Target, oxidoreductase-like domain-containing protein from Gammaproteobacteria: MKPDVRIAMQQFIDQARETFPFGRPEAEVCNGPCDGCSMKLLAFLETELDDWESRIASGDRPGLAEFSRLMRTSRKIARVLHRGGLMDALPDR

Starting antibody Fv (heavy chain H: and light chain L:, each numbered sequentially; unprefixed residues are the target's): VH: EVKLQESGPSLVKPSQTLSLTCSVTGDSVTRGVWSWIRQFPGNRLEYMGFVNYNGGPYYNPSLKSRISITRDTSKNQYYLDLNSVTTEDTAVYYCANTYKGYWGQGTTVTVSS VL: DIELTQSPATLSVTPGNSVSISCRASQSVTSKYGRSFLFWYQQKSHESPRLLIKYATTLQSGIPSRFSGSGSGTDFTLSINSVETEDLAVYFCQQRLQLPYTFGGGTKLEIK

Backbone model:
């Protein structure tokens, strides 16, 4: 039986909220010569996750391409933050 | 394994500047958040500030006019400077990696005439 | 600043018994997503603090499972089940939701 894509996406959202440094003070994340870059990436991802959670809760069914795009975007942001030492690496899959 | 080691004077006279070095091995000071925390006689802990992976500092407002935290990426070290010390600055000073939860052993600094 | 109040200040316990240590925050240390930025440390005599519990409930790697954390918002508890003599230490809570980060005053665990 194939998993429901809404359940799978909600699980991904929950995992991302535990892994990404949401809620960390701005001074830790991006307060220096290269400021704004990591905060913009985190703000964008936070908005995307919140938007999808709201849509799923209202009954929307994401397409596989939309889900794959969210995962790919999240992994790109995770690599930037991991290079800065702000989070652990995410698995490539 | 990440190791942090504090170094500097153990005795400083009032009105002088307290200067400490944290030497880091096993990780780079260009990654994460690198903190100074002190512990007063009687166990009370105070978060002093940090320098982050971009070189951006944060200072506890209670110390804002007296504290500076800087780094040297070529030596993989970061520093605490605390100006105009008084006997109330007598404490054990720790460097710590806030993101990884690692602490140095601490160095006791006594401010006395 | 978020003030953290620990109670009791001192505990005495016989090995094998269980204890609980309270940390109360002057305002919520829980984020809008429900994650509590509350951390627990153990400090043995003449040592630096050691991280025990992350985000109120998550056991740090290498820490014995007899340690556990609970709570949310403003009220948090560190529990030690079946205390061992090596657990003689001072225990601190710390919040990392809002700068400056702050620590509780500590709870000294004594072994009878």

All structures and binding outcomes were computed rather than measured.

## Variant 1

In silico, the affinity of H:Asn52Gln + H:Asn54Gln + L:Ser31Lys improved over the starting design. H:Gln52 kept the hydrogen bond to the Ala27 backbone, added one to the Cys30 backbone and packed against Glu28. H:Gln54 bonded to the Asn31 backbone, whereas the asparagine had only grazed Val29. The longer amides probably reached main-chain groups more easily. L:Lys31 merely brushed Gly23, while L:Lys32 switched its salt bridge from Glu46 to Asp50 and L:Tyr33 exchanged Glu46 for a bond to Arg17. This became the running best.

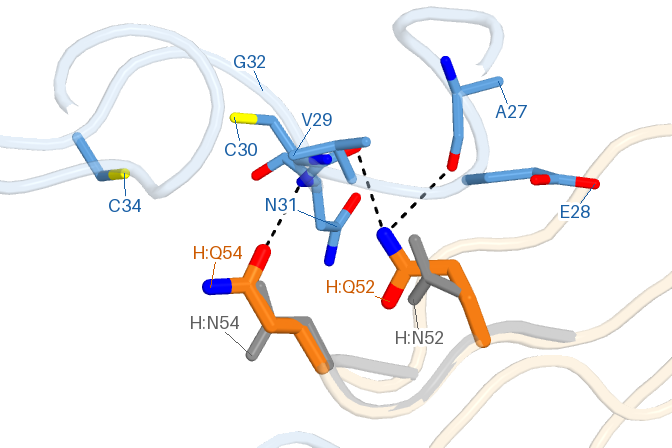
H:Asn52Gln and H:Asn54Gln beside Ala27, Glu28, Cys30 and Asn31, with old side chains gray, new ones orange and target residues blue. Only one of the repeated predictions is pictured each time, with dashes for its possible hydrogen bonds; the text follows the consensus of the predictions, so the two can differ.

## Variant 2

Following H:Tyr99Trp + L:Lys31Arg + L:Phe37Val, the Fv was predicted to bind more strongly. In CDR-H3, tryptophan retained the packing on Arg24 and added packing and a hydrogen bond with Glu28, as suits a broad ring bearing an NH donor. L:Arg31 lay against Phe22 and Gly23 and formed a salt bridge with Glu46. L:Val37 lost the phenylalanine's contact with Gly23, a loss the other edits may have outweighed. All three were carried forward.

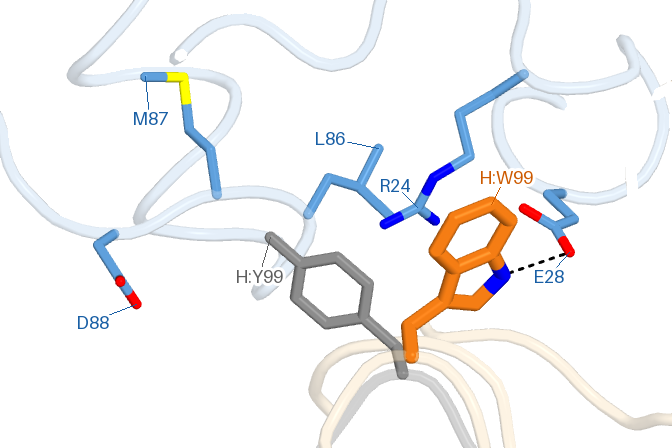
H:Tyr99Trp with Arg24, Glu28 and Leu86.

## Variant 3

With H:Tyr53Asp + H:Gly56Thr + L:Tyr33Phe, the modelled association deteriorated sharply. H:Tyr53 had bonded to the Val29 backbone and packed against Val29, Gly84 and Leu86. Aspartate gave this up and placed a negative charge near Glu28. L:Phe33 still rested on Arg17 and Asp50 but lacked the hydroxyl to bond with them. New packing by H:Thr56 on Asn31 evidently did not compensate, and variant 2 remained the running best.

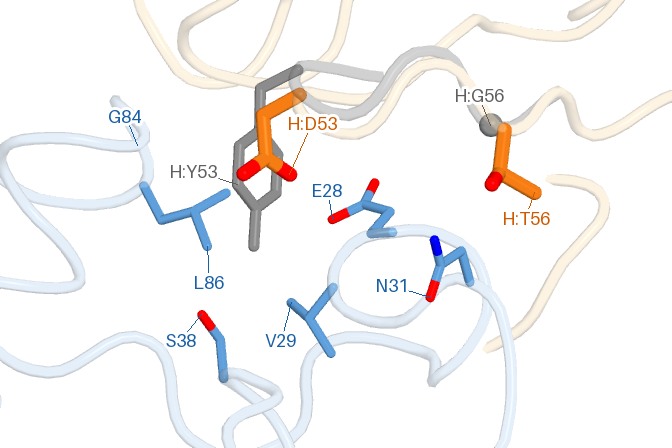
H:Tyr53Asp and H:Gly56Thr with Glu28, Val29, Asn31, Gly84 and Leu86.

## Variant 4

The computed affinity of H:Thr30Ile + H:Phe50Trp + H:Gly56Asp fell far below the running best. No reliable complex emerged, so the new contacts could not be read. H:Phe50 had packed against Ala27 and Glu28, where a larger ring might not fit; H:Thr30 and H:Gly56 had only skimmed Gly84 and Asn31, respectively. The edits were dropped.

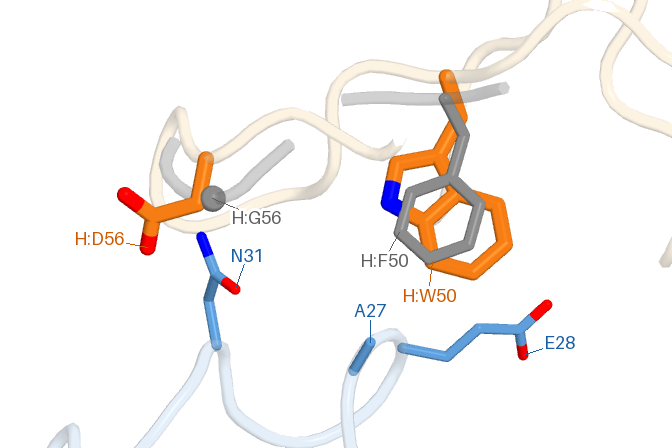
H:Phe50Trp and H:Gly56Asp with Ala27, Glu28 and Asn31.

## Variant 5

Following H:Arg31Trp + L:Tyr33Ala + L:Leu99Thr, predicted binding was much weaker. The placement of the Fv was uncertain. The edits removed the arginine that bonded to the His82 and Arg83 backbone, the tyrosine that bridged Arg17 and Asp50, and the leucine that covered Pro25. Disrupting these separate sites together plausibly explained the decline, and none was kept.

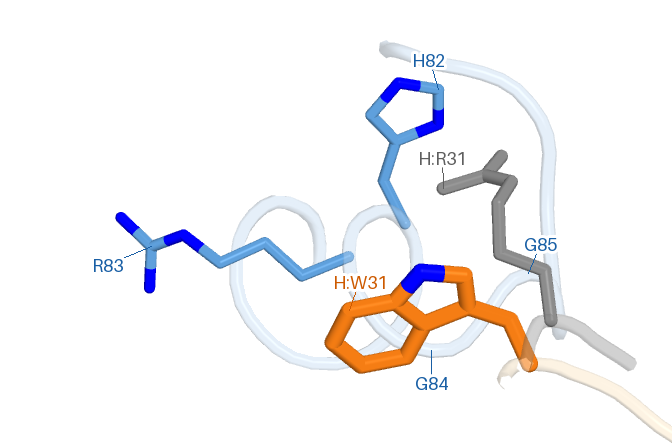
H:Arg31Trp, laid onto the earlier design's pose, beside His82, Arg83, Gly84 and Gly85.

## Variant 6

With L:Tyr33His + L:Val37Phe + L:Arg96Glu, the modelled association improved. Histidine, which can both donate and accept hydrogen bonds, preserved those to Arg17 and Asp50, although packing on Asp50 was lost. The restored L:Phe37 lay against Gly23 and Arg24. L:Arg96 had made no stable contact, whereas glutamate formed a salt bridge with Arg24, despite sitting near the like-charged Glu28. H:Trp99 also gained packing on Pro21. Better engagement around Arg24 was a likely source of the gain, and this variant became the running best.

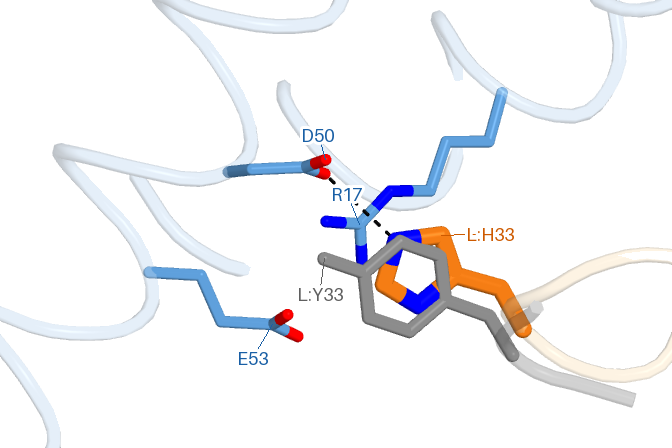
L:Tyr33His with Arg17, Asp50 and Glu53.

## Variant 7

In silico, the affinity of H:Gln54Gly + H:Trp99Ile + L:His33Tyr declined relative to the running best. Glycine lost the bond to the Asn31 backbone. H:Ile99 touched only Arg24, giving up the tryptophan's packing on Pro21, Glu28 and Leu86 and its bond to Glu28. L:Tyr33 still bonded to Arg17 and Asp50, so the heavy-chain edits were the likelier cause. Variant 6 was retained.

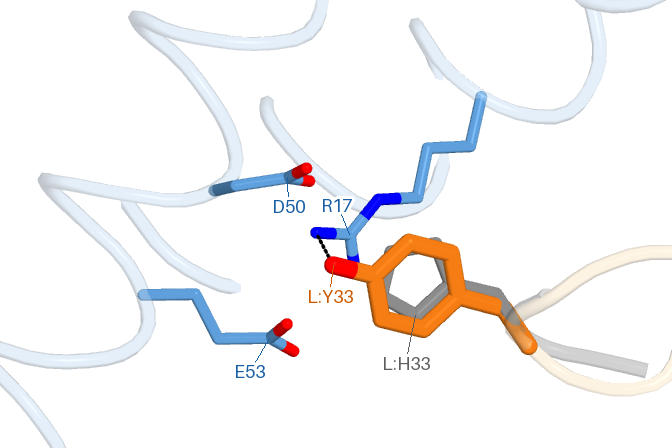
L:His33Tyr with Arg17, Asp50 and Glu53.

## Variant 8

Following L:Phe37Ser + L:Phe39Tyr + L:Leu99Tyr, the Fv was expected to bind more weakly. L:Tyr39 gained a hydrogen bond to Arg24, and L:Tyr99 reached Ala27 as well as Pro25. However, serine lost the ring's packing on Gly23 and Arg24, L:Tyr101 stopped packing on Glu28, and L:Arg35 moved its backbone bond from Glu18 to Arg17. The lost packing may have outweighed the additions, and the variant was set aside.

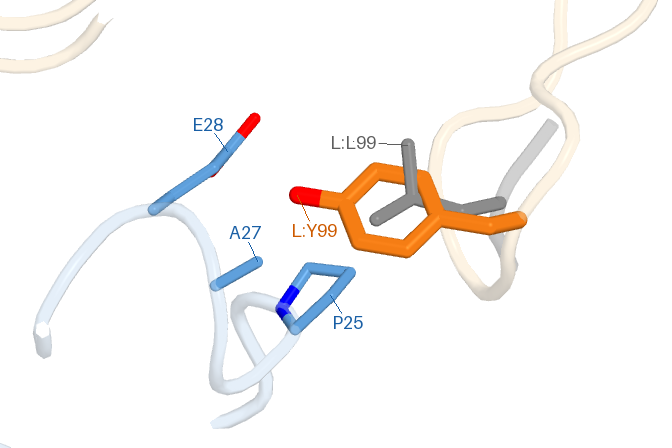
L:Leu99Tyr with Pro25, Ala27 and Glu28.

## Variant 9

With H:Arg31Leu + H:Phe50Tyr + H:Tyr53His, the predicted association deteriorated greatly. No dependable binding arrangement was found. Leucine could not supply the arginine's bonds to the His82 and Arg83 backbone. Histidine was perhaps too short to replace H:Tyr53, which spanned Val29, Gly84 and Leu86 and bonded to Ser38, while H:Tyr50 added a hydroxyl to the ring that had met Ala27 and Glu28. The running best was unchanged.

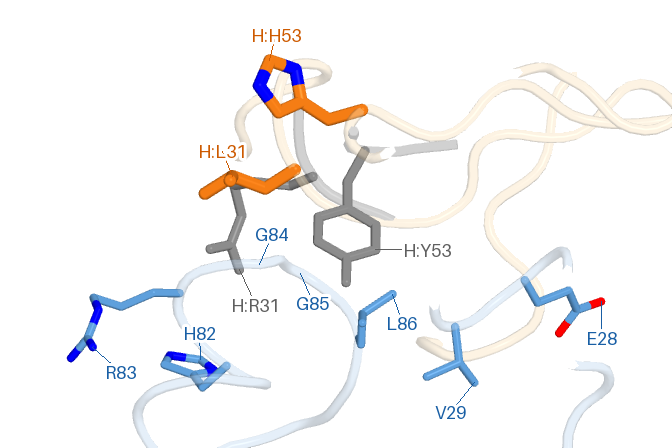
H:Arg31Leu and H:Tyr53His with Val29, His82, Arg83, Gly84 and Leu86.

## Variant 10

The computed affinity of H:Arg31Thr + L:Tyr55Lys + L:Tyr101His fell below the running best. H:Thr31 packed on Gly84 but no longer bonded to the His82 and Arg83 backbone, presumably for lack of reach. L:His101 kept the Pro25 contact and the bond to Glu28 but lost packing on the latter. L:Lys55 gave up a marginal contact with Arg24, and H:Gln52 shifted from Glu28 and Cys30 toward Asn31. These edits were not kept.

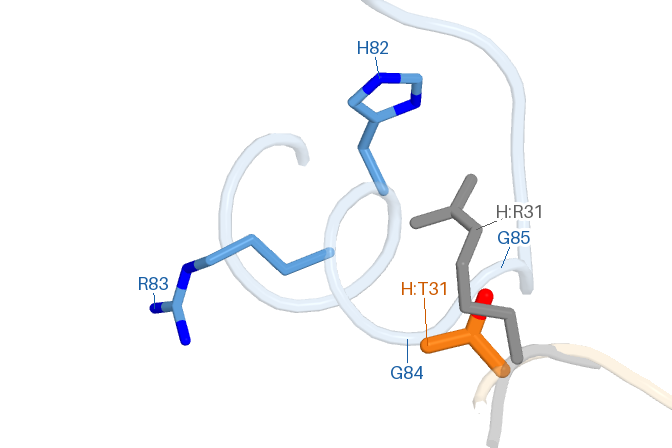
H:Arg31Thr with His82, Arg83, Gly84 and Gly85.

## Variant 11

Following L:Lys32Ser + L:Phe37Thr + L:Tyr101Trp, predicted binding was far weaker. The complex could not be modelled with confidence. Serine removed the charge that had paired with Glu46 and Asp50, and threonine removed the ring on Gly23 and Arg24. Tryptophan may also have been too bulky for the tyrosine's place against Pro25 and Glu28. Variant 6 stayed the running best.

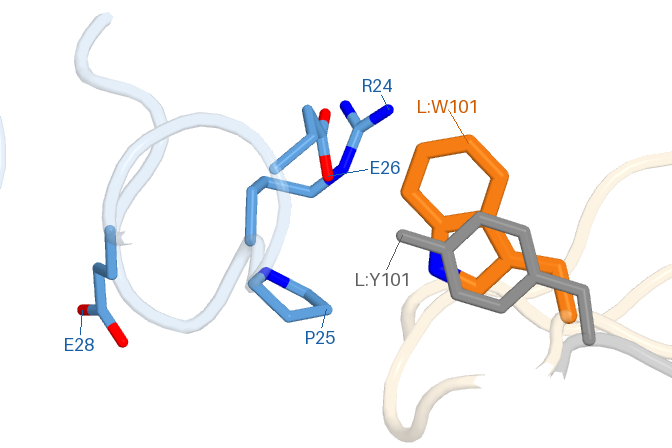
L:Tyr101Trp with Arg24, Pro25 and Glu28.

## Variant 12

With H:Val33Asp + H:Lys100Asn + L:Phe37Glu, the modelled association deteriorated markedly. The Fv adopted a different pose, in which H:Asp33 and H:Asn100 made no lasting contact and L:Glu37 only grazed Ala43. In the earlier arrangement, aspartate would have faced Glu28, where valine had packed, and asparagine would have lost the lysine's salt bridge to Asp88. Charge mismatch may therefore have contributed. The variant was discarded.

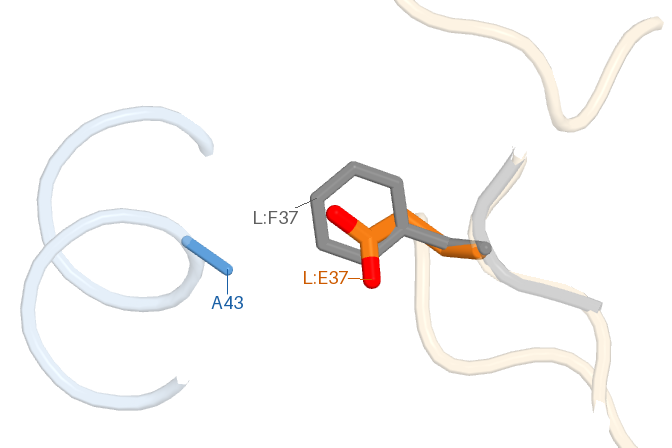
L:Phe37Glu near Ala43, with the old binder laid onto the new pose.

## Variant 13

In silico, the affinity of H:Val33Gly + L:Leu97Val + L:Leu99Phe declined steeply. Glycine left no side chain to meet Glu28, L:Phe99 lost the leucine's packing on Pro25, and L:Val97 remained peripheral. H:Gln52 also stopped packing on Glu28, and L:Arg31 on Phe22 and Gly23, although H:Tyr58 gained contact with Ala27. The fit along this stretch appeared to have loosened, and the edits were dropped.

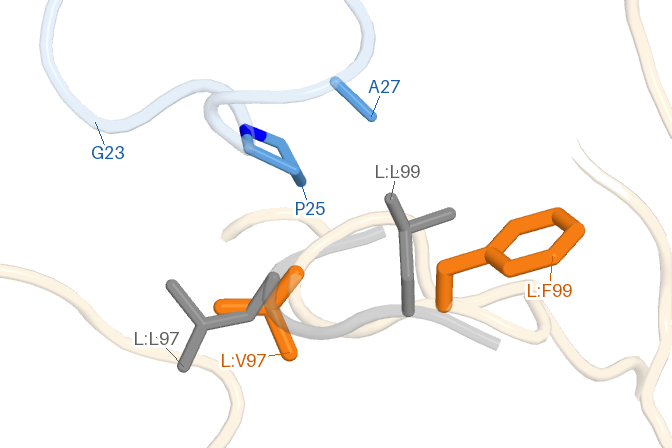
L:Leu97Val and L:Leu99Phe with Gly23, Pro25 and Ala27.

## Variant 14

Following H:Val33Ala + H:Gly56Ser + L:Arg35Tyr, the Fv was predicted to bind more weakly. Alanine still packed on Glu28, and H:Ser56 gained a hydrogen bond and packing with Asn31. L:Tyr35 rested on Arg17 but lost the arginine's bond to the Glu18 backbone. That loss may have mattered, but the contacts did not clearly explain the result. The running best was retained.

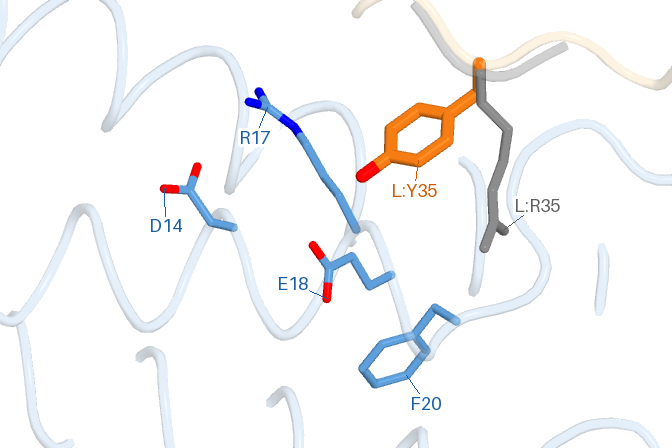
L:Arg35Tyr with Asp14, Arg17, Glu18 and Phe20.

## Variant 15

With H:Gln54Asn + H:Trp99Asn + L:Arg31Ser, the computed association deteriorated substantially. Each edit shortened a contacting side chain. H:Asn54 lost Asn31 and only brushed Cys34, while H:Asn99 replaced the tryptophan's broad packing and Glu28 bond with a bond to Arg24. L:Ser31 lost Phe22, Gly23 and the Glu46 salt bridge, and L:His33 no longer bonded to Arg17. The smaller residues apparently could not span these gaps, and none was kept.

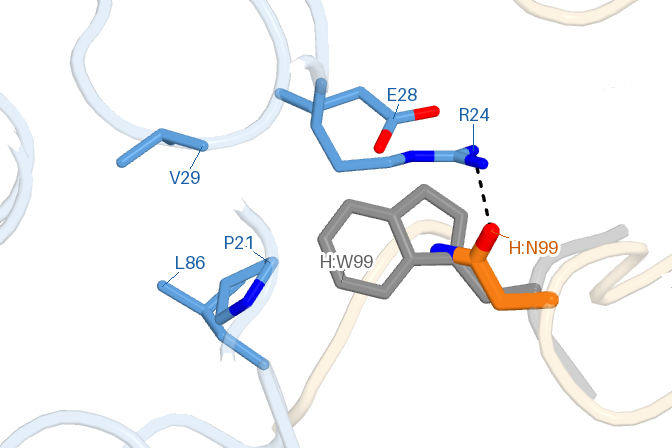
H:Trp99Asn with Pro21, Arg24, Glu28 and Leu86.

## Final design

Variant 6 was the overall best, with a confidently modelled interface and much stronger predicted binding than the start. It carried H:Asn52Gln + H:Asn54Gln + H:Tyr99Trp + L:Ser31Arg + L:Tyr33His + L:Arg96Glu, with L:Phe37 restored.

Final sequence: VH: EVKLQESGPSLVKPSQTLSLTCSVTGDSVTRGVWSWIRQFPGNRLEYMGFVQYQGGPYYNPSLKSRISITRDTSKNQYYLDLNSVTTEDTAVYYCANTWKGYWGQGTTVTVSS VL: DIELTQSPATLSVTPGNSVSISCRASQSVTRKHGRSFLFWYQQKSHESPRLLIKYATTLQSGIPSRFSGSGSGTDFTLSINSVETEDLAVYFCQQELQLPYTFGGGTKLEIK

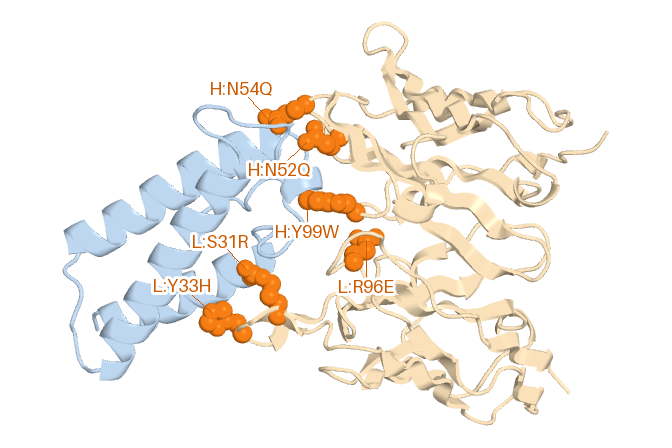
The final complex, with the target pale blue, the binder pale orange and side chains that differ from the start as orange spheres.

Because edits came in groups, preferences at single positions remained inferences. Along the central stretch from Pro21 to Asn31, the predictions favored close packing by aromatic rings at H:50, H:53, H:99, L:37 and L:101, supported by H:Val33 and L:Leu99. Tryptophan suited H:99, between Arg24 and Glu28, and H:Tyr53 linked Val29 to Gly84 and Leu86. Exposed target backbone was best served by long donors: glutamines at H:52 and H:54 for Ala27, Cys30 and Asn31, H:Arg31 for His82 and Arg83, and L:Arg35 for Glu18.

The predictions also favored complementary charges, with L:Arg31 and L:Lys32 facing Glu46 and Asp50, H:Lys100 facing Asp88, and L:Glu96 facing Arg24. At L:33, a hydrogen-bonding ring, histidine or tyrosine, bridged Arg17 and Asp50. They argued against shortening the long donors, removing the central rings, enlarging H:Phe50, L:Leu99 or L:Tyr101, and placing aspartate near Glu28 at H:33 or H:53.